Reading a binding site on ribosomal protein uL23, one replacement at a time

An aspartate on an exposed strand is the most distinctive feature of this site. It is a negative charge with valines on either side, a lysine from a neighbouring helix close by, and a second aspartate a few residues earlier. A binder that settles here has to satisfy charge and grease within a very small area. The target is the bacterial large ribosomal subunit protein uL23, which in the ribosome sits near the exit of the tunnel through which new proteins emerge. The binder is a nanobody, a single antibody domain that makes contact mainly through three loops, CDR1, CDR2 and CDR3.

The structures described here are computer models, and the verdicts on whether a replacement helps, harms or leaves binding unchanged are computed too; nothing has been measured. Residues are numbered sequentially along each chain, not by an antibody scheme.

Target sequence: MRGTLVLLRPVITERSMTETGSGRYTFEVIKDATKQEIAAAVAEAFKVDVVDVNTMTVRGKERRLGRRIGRRPDWKKAIVTIAEGQKIERYFVEGV
Starting binder sequence: QVQLVESGGGLVQPGGSLRLSCAASRSLLDFNFMGWYRQAPGKERESVASHLFDSVITYADSVKGRFTISRDNAKNTVYLQMNSLKPEDTAVYYCTTWERRTREQSWGQGTQVTVSS

Folding the sequences together gives this model.
């Protein structure tokens, strides 16, 4: 099991910060990470009880690269729900 | 709303064993998360063991190698096998579940475990 290496970064947006009030935390993860691996990694890294994980593939955006049109690679997002009464301190500043 | 009933607590000598049971009023397949927490007098409730999805099992460091969580889906029951009990394991043990559909965490009433000579 790849441990916390499956967690790439926290995904920080207005929506994801709002969702932390409901115990939900959003991360970019490696593309082949399973829900089980993500749950284990978050629990290990932050010492919290994970109660749910939802994953989705986010399509890379088109970008203008000089005179060419390119598209950034797709990436995988995970929304991790933790047990009632717990929180991940320093979600923005706590990397994996 | 699910009802959770713990049983199997009691008084045991250090080094002894107990098996806690948590009977749920509905199928365990309804829950993403099932776990055992404990609370000693004057202390905060702490996680002991948990079972997430079909396969992710987590233990507190203080109980690793001594406690085993398991479940029987046919009986709608979650178990905690506690071996090599120590006085510091004395607490009220609570069963808990979390369900994605309702986003609700539910708790049992607790069962007392006392480890004392």
């Amino acid at each position: 099991m790849r441990g916390t290496l499956v967690l790439l970064r926290p995904v920080i947006t207005e929506r994801s910060m709002t969702e932390t009030g409901s115990g939900r935390y959003t991360f970019e993860v490696i593309k082949d990470a399973t829900k089980q691996e993500i749950a284990a990694a978050v629990a290990e890294a932050f010492k919290v009880d994970v109660v749910d994980v939802n994953t989705m593939t986010v399509r890379g955006k088109e970008r203008r690269l000089g005179r060419r049109i390119g598209r950034r690679p797709d990436w995988k997002k995970a929304i991790v729900t933790i047990a009632e009464g717990q929180k991940i301190e320093r979600y923005f500043v706590e990397g994996v | 709303q699910v009802q959770l009933v713990e049983s199997g607590g009691g008084l045991v000598q250090p080094g002894g064993s107990l098996r806690l049971s948590c009977a749920a009023s509905r199928s365990l397949l309804d829950f993403n998360f099932m776990g055992w927490y404990r609370q000693a007098p004057g202390k905060e409730r702490e996680s002991v063991a948990s079972h997430l999805f079909d396969s992710v099992i987590t233990y507190a460091d203080s109980v690793k190698g001594r406690f085993t969580i398991s479940r029987d889906n046919a009986k709608n029951t979650v178990y905690l096998q506690m071996n090599s009990l120590k006085p510091e394991d004395t607490a009220v043990y609570y069963c808990t579940t979390w369900e994605r559909r309702t986003r609700e965490q539910s708790w049992g009433q607790g069962t007392q475990v006392t480890v004392s000579s």

The distinctive aspartate is the target's Asp52, flanked by Val51 and Val53, with Asp49 and Val50 just before them. In the starting model, the binder's Arg100 (CDR3) forms a salt bridge with Asp52 and a hydrogen bond to the target's Asn54. The binder's Leu52 and Phe53 (CDR2) cover the valines, and Phe53 also reaches the target's Lys35. At one edge, the side chain of the binder's Gln105 (CDR3) hydrogen-bonds to the backbone of the target's Glu84. Each candidate below alters the best design so far, called the incumbent, and is compared with it.

The first candidate carries two replacements, Phe33→Tyr in CDR1 and Trp98→Phe in CDR3. Phe33 rests on the target's Asp49 and Val51, while Trp98 lies against Val51, Asp52 and Thr81. The pair ranks better than the starting design in the predictions and becomes the incumbent. Tyr33 keeps the old contacts, adds Val50 and hydrogen-bonds to Asp49; Phe98 touches the same three residues as the tryptophan did. A likely contribution is the tyrosine's hydroxyl, which gives an aromatic ring something polar to offer an aspartate, but the two changes are not separated here.

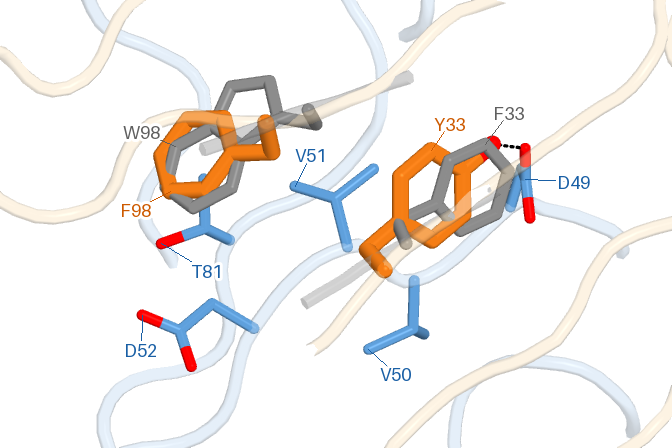
Phe33→Tyr and Trp98→Phe, with the old side chains in gray, the new ones in orange and the target's Asp49, Val50, Val51, Asp52 and Thr81 in blue. Only one of the repeated predictions is pictured each time, with dashes for its possible hydrogen bonds; the discussion ignores those that don't recur across predictions.

The next candidate is Ser50→Gly, at the start of CDR2. In the incumbent, Ser50 hydrogen-bonds to the target's Asp49. This replacement is predicted to rank worse, so the incumbent stays. Glycine has no side chain with which to replace that bond, and Tyr33 also loses its contacts with Asp49. The binder's Asn32 does gain a hydrogen bond to Asp52, which evidently does not make up the difference. The simplest inference is that position 50 benefits from a polar group facing Asp49.

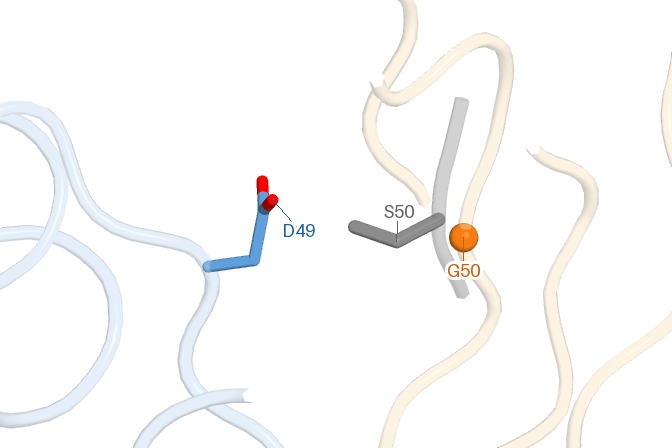
Ser50→Gly beside the target's Asp49.

The same serine is then exchanged for a larger polar residue, Ser50→Asn, with the same hydrogen bond to Asp49 at stake. This candidate ranks better by prediction and becomes the new incumbent. Asn50 keeps the bond and also packs against Asp49, and the binder's Ser47, a framework residue, hydrogen-bonds to Asp49 as well. Tyr33 gives up its own contacts with Asp49 and is left resting on Val51. Asparagine's longer polar side chain probably serves this aspartate more fully than serine's short one.

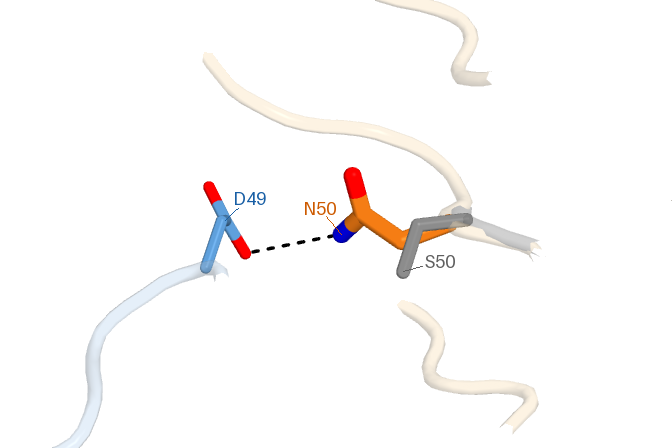
Ser50→Asn beside the target's Asp49.

Arg100→Lys comes next, in CDR3. Arg100 packs on the target's Asp52, forms a salt bridge with it and hydrogen-bonds to Asn54, though it also sits near the like-charged Lys35. The computed ranking is about the same, and the incumbent is kept. Lys100 retains both the salt bridge and the bond to Asn54. A positive charge within reach of Asp52 is probably what counts here, and either residue supplies one.

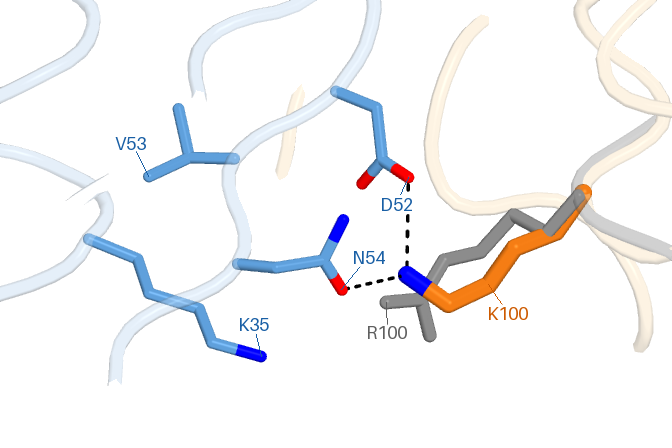
Arg100→Lys near the target's Lys35, Asp52, Val53 and Asn54.

Another CDR3 arginine is replaced in Arg103→Gln. Arg103 packs on the target's Arg24, although the two carry the same charge. The candidate is predicted to rank far worse, and the incumbent stays. Gln103 forms a hydrogen bond to Arg24, and Phe53 loses its touch on the target's Ala39. Swapping a like-charge encounter for a hydrogen bond would look favorable on paper, so the contacts do not explain the size of this fall.

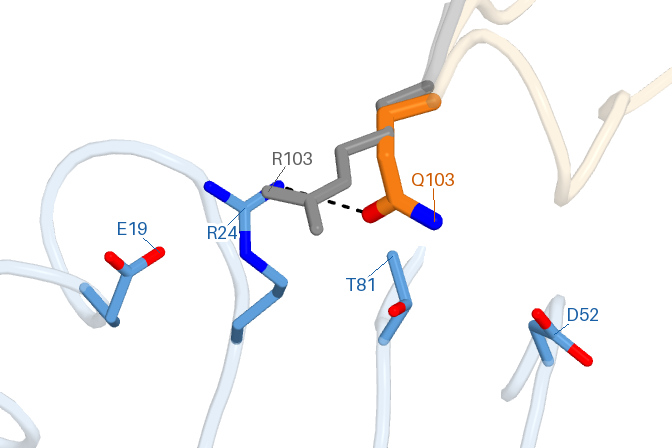
Arg103→Gln near the target's Glu19, Arg24, Asp52 and Thr81.

Leu52→Phe moves to the middle of CDR2, where Leu52 packs on the target's Val50 and Val51. The outcome is a far worse predicted ranking, and the incumbent is unchanged. Phe52 now rests on Ala39 and no longer covers the two valines. The bulkier, flat ring probably does not fit the space that leucine fills.

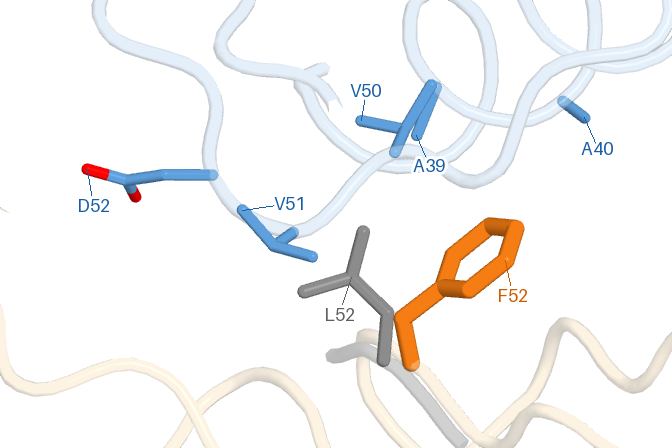
Leu52→Phe near the target's Ala39, Ala40, Val50, Val51 and Asp52.

Four replacements arrive together in the next candidate: Tyr33→Pro, Asn50→Phe, Phe53→Tyr and Ser55→Val. Before the change, Tyr33 rests on the target's Val51, Asn50 bonds to and packs on Asp49, Phe53 covers Lys35, Gln36, Ala39 and Val53, and Ser55 makes only slight contact with Gln36. The set ranks far worse in the predictions, so the incumbent remains. The model does not settle on a trustworthy bound arrangement, so there are no new contacts to interpret. Losing the polar side chain opposite Asp49 may contribute, but the four effects cannot be told apart.

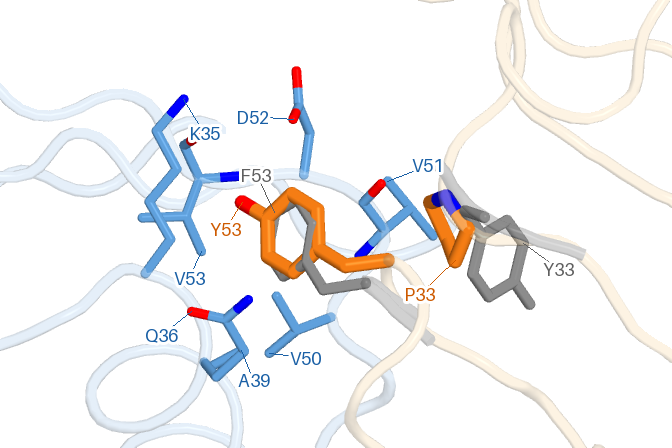
Phe53→Tyr and Tyr33→Pro, with the variant laid onto the earlier design's pose, near the target's Lys35, Gln36, Ala39, Val50, Val51, Asp52 and Val53.

Leu52→Lys returns to the residue lying on Val50 and Val51. It too is predicted to rank far worse, and the incumbent holds. No reliable placement against the target emerges from the model. Lysine is long and charged, and the likely difficulty is that a charge is poorly suited to a spot lined by valines.

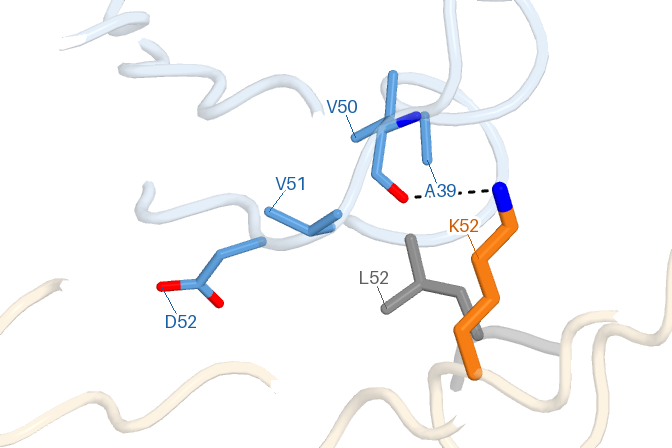
Leu52→Lys near the target's Ala39, Val50, Val51 and Asp52.

Met34→Val is a replacement in CDR1 at a residue that has no steady contact with the target. The computed ranking is about the same, and the incumbent is retained. Val34 does not touch the target either. Exchanging one nonpolar side chain for another away from the interface would be expected to matter little.

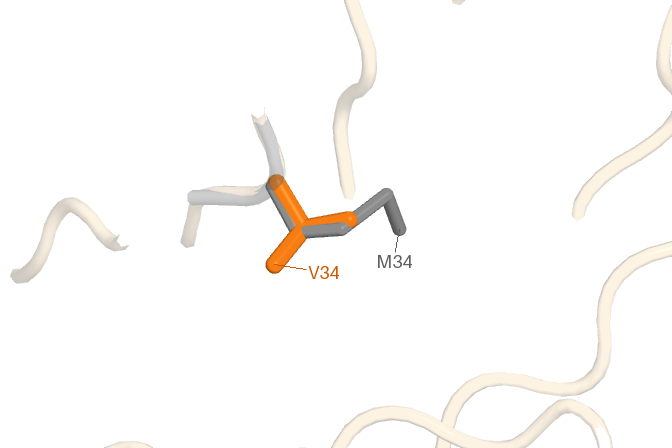
Met34→Val, with no target residue close enough to be drawn.

The next candidate pairs Leu52→Met with Gln105→Ile. Leu52 packs on the target's Val50 and Val51; Gln105 packs on Ala83 and Glu84, and its side chain hydrogen-bonds to the backbone of Glu84. Together they rank far worse by prediction, and the incumbent stays. The modelled complex is too uncertain to yield contacts. Isoleucine cannot form the hydrogen bond that glutamine makes, which is one plausible cause, but methionine's share remains unknown.

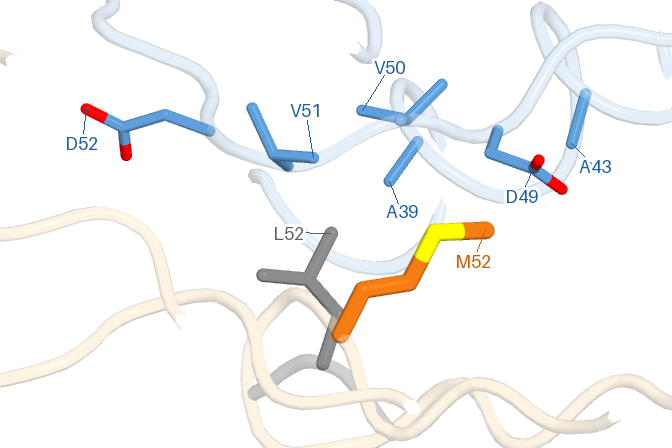
Leu52→Met, with the variant laid onto the earlier design's pose, near the target's Ala39, Ala43, Asp49, Val50, Val51 and Asp52.

Phe53→Trp and Arg103→Leu are combined next. Phe53 covers the target's Lys35, Gln36, Ala39 and Val53, while Arg103 packs on Arg24 despite the matching charge. The predicted ranking is far worse, leaving the incumbent in place. Trp53 touches the same four residues as before, and the binder's Tyr37 gains a hydrogen bond to Gln86, but Leu103 has only a faint contact with Arg24. The weakened contact at position 103 is the visible loss, though the pairing does not show which replacement is responsible.

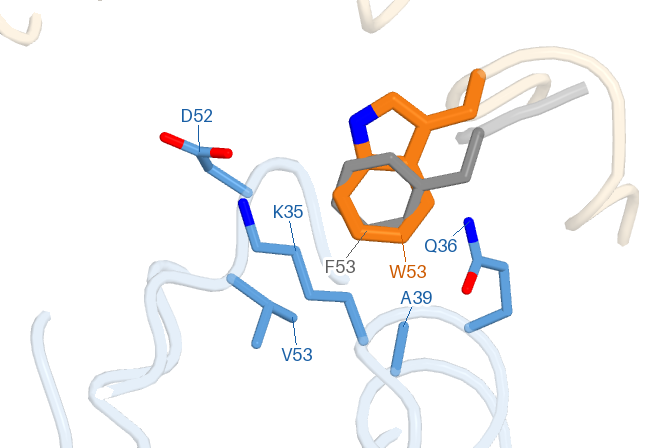
Phe53→Trp near the target's Lys35, Gln36, Ala39, Asp52 and Val53.

Another pair follows, Leu52→Phe with Arg103→Asn. The leucine sits on the target's Val50 and Val51, the arginine on Arg24. This candidate also ranks far worse in the predictions, and the incumbent does not change. The binding pose is left unresolved. Phenylalanine's bulk at position 52 is a reasonable suspect, since that replacement has already been seen alone; what asparagine adds cannot be read from the pair.

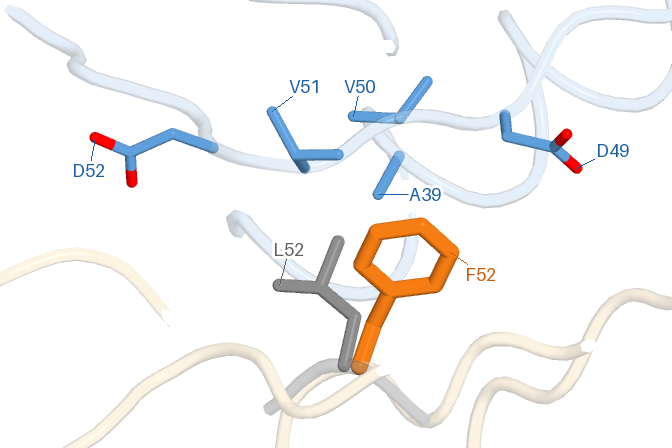
Leu52→Phe near the target's Ala39, Asp49, Val50, Val51 and Asp52.

Gln105→Lys tests the CDR3 edge by itself. Gln105 packs on the target's Ala83 and Glu84 and bonds through its side chain to the backbone of Glu84. The predicted ranking is far worse, and the incumbent is kept. A lysine beside a glutamate might seem attractive, yet the model finds no dependable pose. Opposite charge alone apparently does not replace what the neutral glutamine provides.

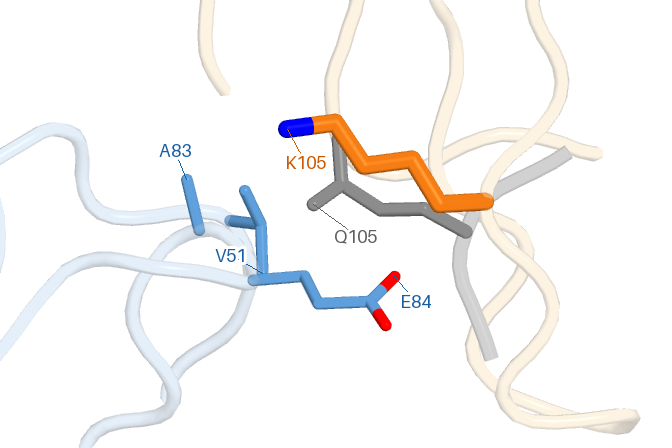
Gln105→Lys near the target's Val51, Ala83 and Glu84.

Leu52→Pro puts a rigid residue where leucine covers the target's Val50 and Val51. It is predicted to rank far worse, so the incumbent stands. The model cannot place this version with any assurance. Proline is smaller than leucine and restricts the backbone, and either trait could disturb the coverage of the valines.

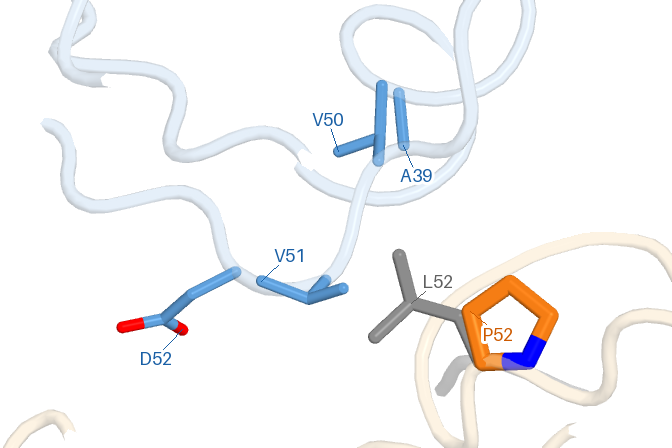
Leu52→Pro near the target's Ala39, Val50, Val51 and Asp52.

The following candidate carries four replacements: Asn32→Asp, Met34→Val, Arg100→Lys and Arg103→Gln. Asn32 and Met34 have no steady target contact in the incumbent; Arg100 engages Asp52 and Asn54, and Arg103 packs on Arg24. The combination ranks better by prediction and becomes the incumbent. Lys100 keeps its salt bridge with Asp52 but not the bond to Asn54, Gln103 hydrogen-bonds to Arg24, and Asp32 lies near the like-charged Asp52. These contacts do not explain the gain, especially as Arg103→Gln alone was predicted to be so harmful; its effect seems to depend on its companions.

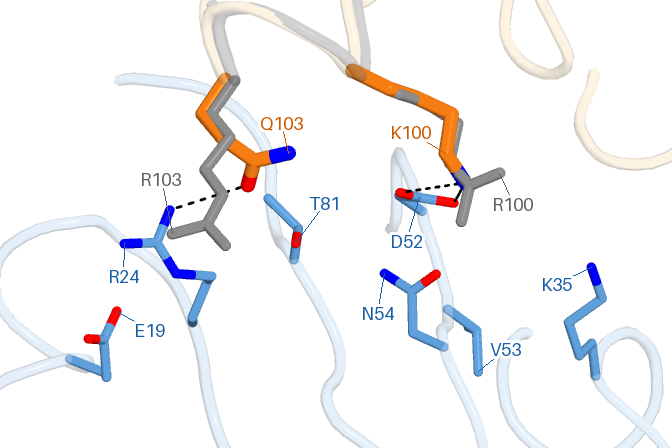
Arg100→Lys and Arg103→Gln near the target's Glu19, Arg24, Lys35, Asp52, Val53, Asn54 and Thr81.

Next come Leu52→Tyr, Phe53→Trp, Ser55→Gly and Phe98→Asn. In the incumbent, Leu52 covers the target's Val50 and Val51, Phe53 spans Lys35, Gln36, Asp52 and Val53, Ser55 grazes Gln36, and Phe98 rests on Val51, Asp52 and Thr81. The group ranks far worse in the computation, and the incumbent is retained. No stable picture of the complex results. Removing the aromatic ring at position 98 probably costs nonpolar contact, but the blame cannot be divided among the four.

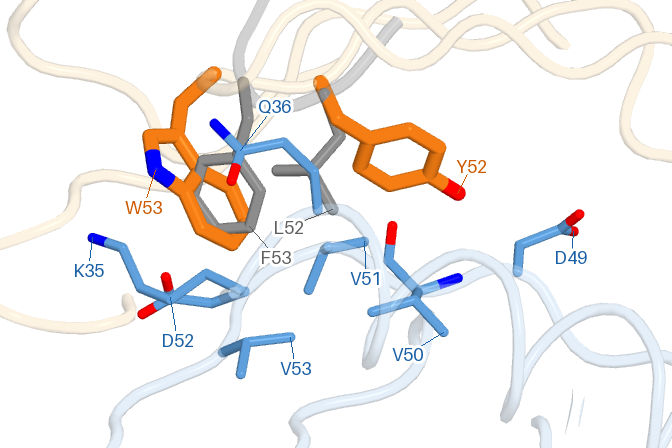
Phe53→Trp and Leu52→Tyr, with the variant laid onto the earlier design's pose, near the target's Lys35, Gln36, Asp49, Val50, Val51, Asp52 and Val53.

Phe53→Ser isolates the CDR2 aromatic that lies across the target's Lys35, Gln36, Asp52 and Val53. The predicted ranking is far worse, and the incumbent stays. The model offers no convincing bound form. Serine is small and polar, so it probably cannot cover the surface that the phenylalanine ring spans.

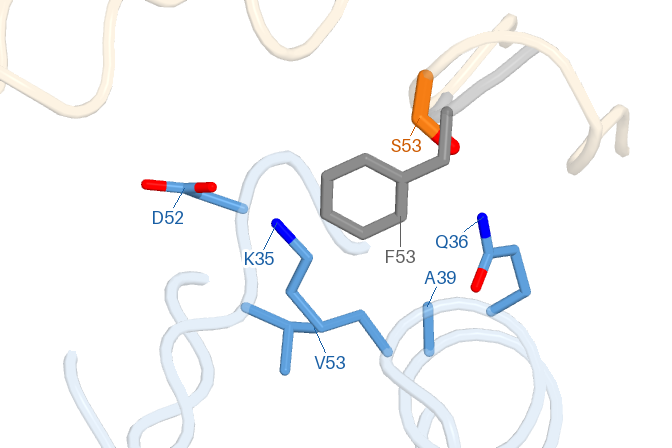
Phe53→Ser, with the variant laid onto the earlier design's pose, near the target's Lys35, Gln36, Ala39, Asp52 and Val53.

Four charged or polar side chains enter together in Tyr33→Asn, Asn50→Glu, Leu52→Glu and Val56→Lys. Tyr33 rests on the target's Val51, Asn50 bonds to Asp49, Leu52 covers Val50 and Val51, and Val56 packs on Gln36, Ala39 and Ala40. This candidate is predicted to rank far worse, and the incumbent is unchanged. Its position on the target stays undetermined. Placing glutamates close to Asp49 likely invites repulsion, although the individual contributions are hidden.

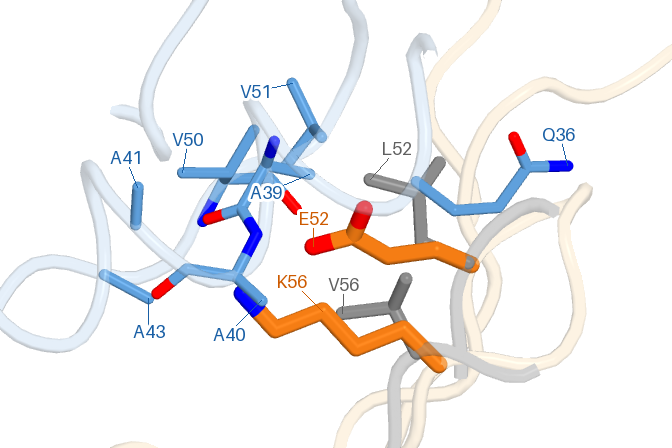
Leu52→Glu and Val56→Lys, with the variant laid onto the earlier design's pose, near the target's Gln36, Ala39, Ala40, Ala41, Ala43, Val50 and Val51.

The overall best is therefore the four-replacement candidate with Asp32, Val34, Lys100 and Gln103, which also carries Tyr33, Asn50 and Phe98 from earlier rounds. It is predicted to rank far better than the starting design, with a confidently modelled interface.

Final binder sequence: QVQLVESGGGLVQPGGSLRLSCAASRSLLDFDYVGWYRQAPGKERESVANHLFDSVITYADSVKGRFTISRDNAKNTVYLQMNSLKPEDTAVYYCTTFEKRTQEQSWGQGTQVTVSS

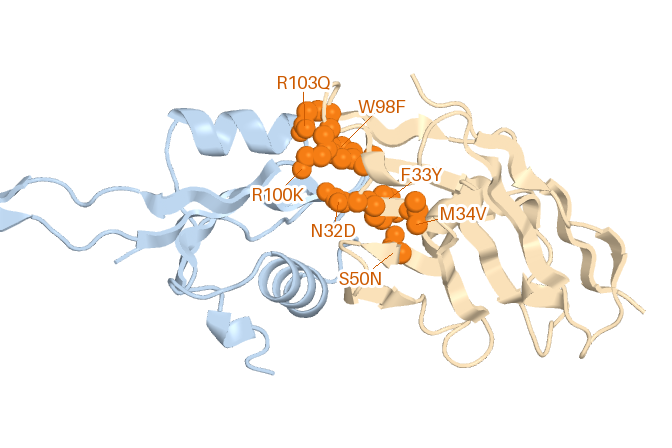
The whole final complex, with the target in pale blue, the binder in pale orange and the side chains that differ from the start as orange spheres.

What this target wants, as far as the predictions go, is a greasy center with well-placed polar contacts around it. At binder position 52 they favor leucine over Val50 and Val51: phenylalanine, lysine and proline each fare far worse alone, and methionine, tyrosine and glutamate appear only in losing combinations. Position 53 favors phenylalanine across Lys35, Gln36 and Val53; serine alone is far worse, while tryptophan and tyrosine are untested by themselves. Position 98 accepts an aromatic ring against Val51 and Thr81, and position 56 pairs a small nonpolar valine with the helix alanines, though neither has been probed in isolation.

Around that center, position 50 should offer Asp49 a neutral polar side chain, with asparagine favored over serine and serine over glycine. Position 100 should carry a positive charge for Asp52, and lysine or arginine serves about equally. Position 105 favors glutamine, which reaches the backbone of Glu84; lysine there is far worse. Tyrosine at 33 belongs to a favorable pair, so its own value is likely but unproven. Position 34 tolerates methionine or valine.

Position 103 calls for the most caution. Glutamine is predicted to be harmful alone yet sits in the best design, so it is best considered together with Asp32, Val34 and Lys100, not as a general rule. The predictions advise against putting charge or rigidity over the valines, shrinking the aromatic at 53, or removing the polar group that faces Asp49.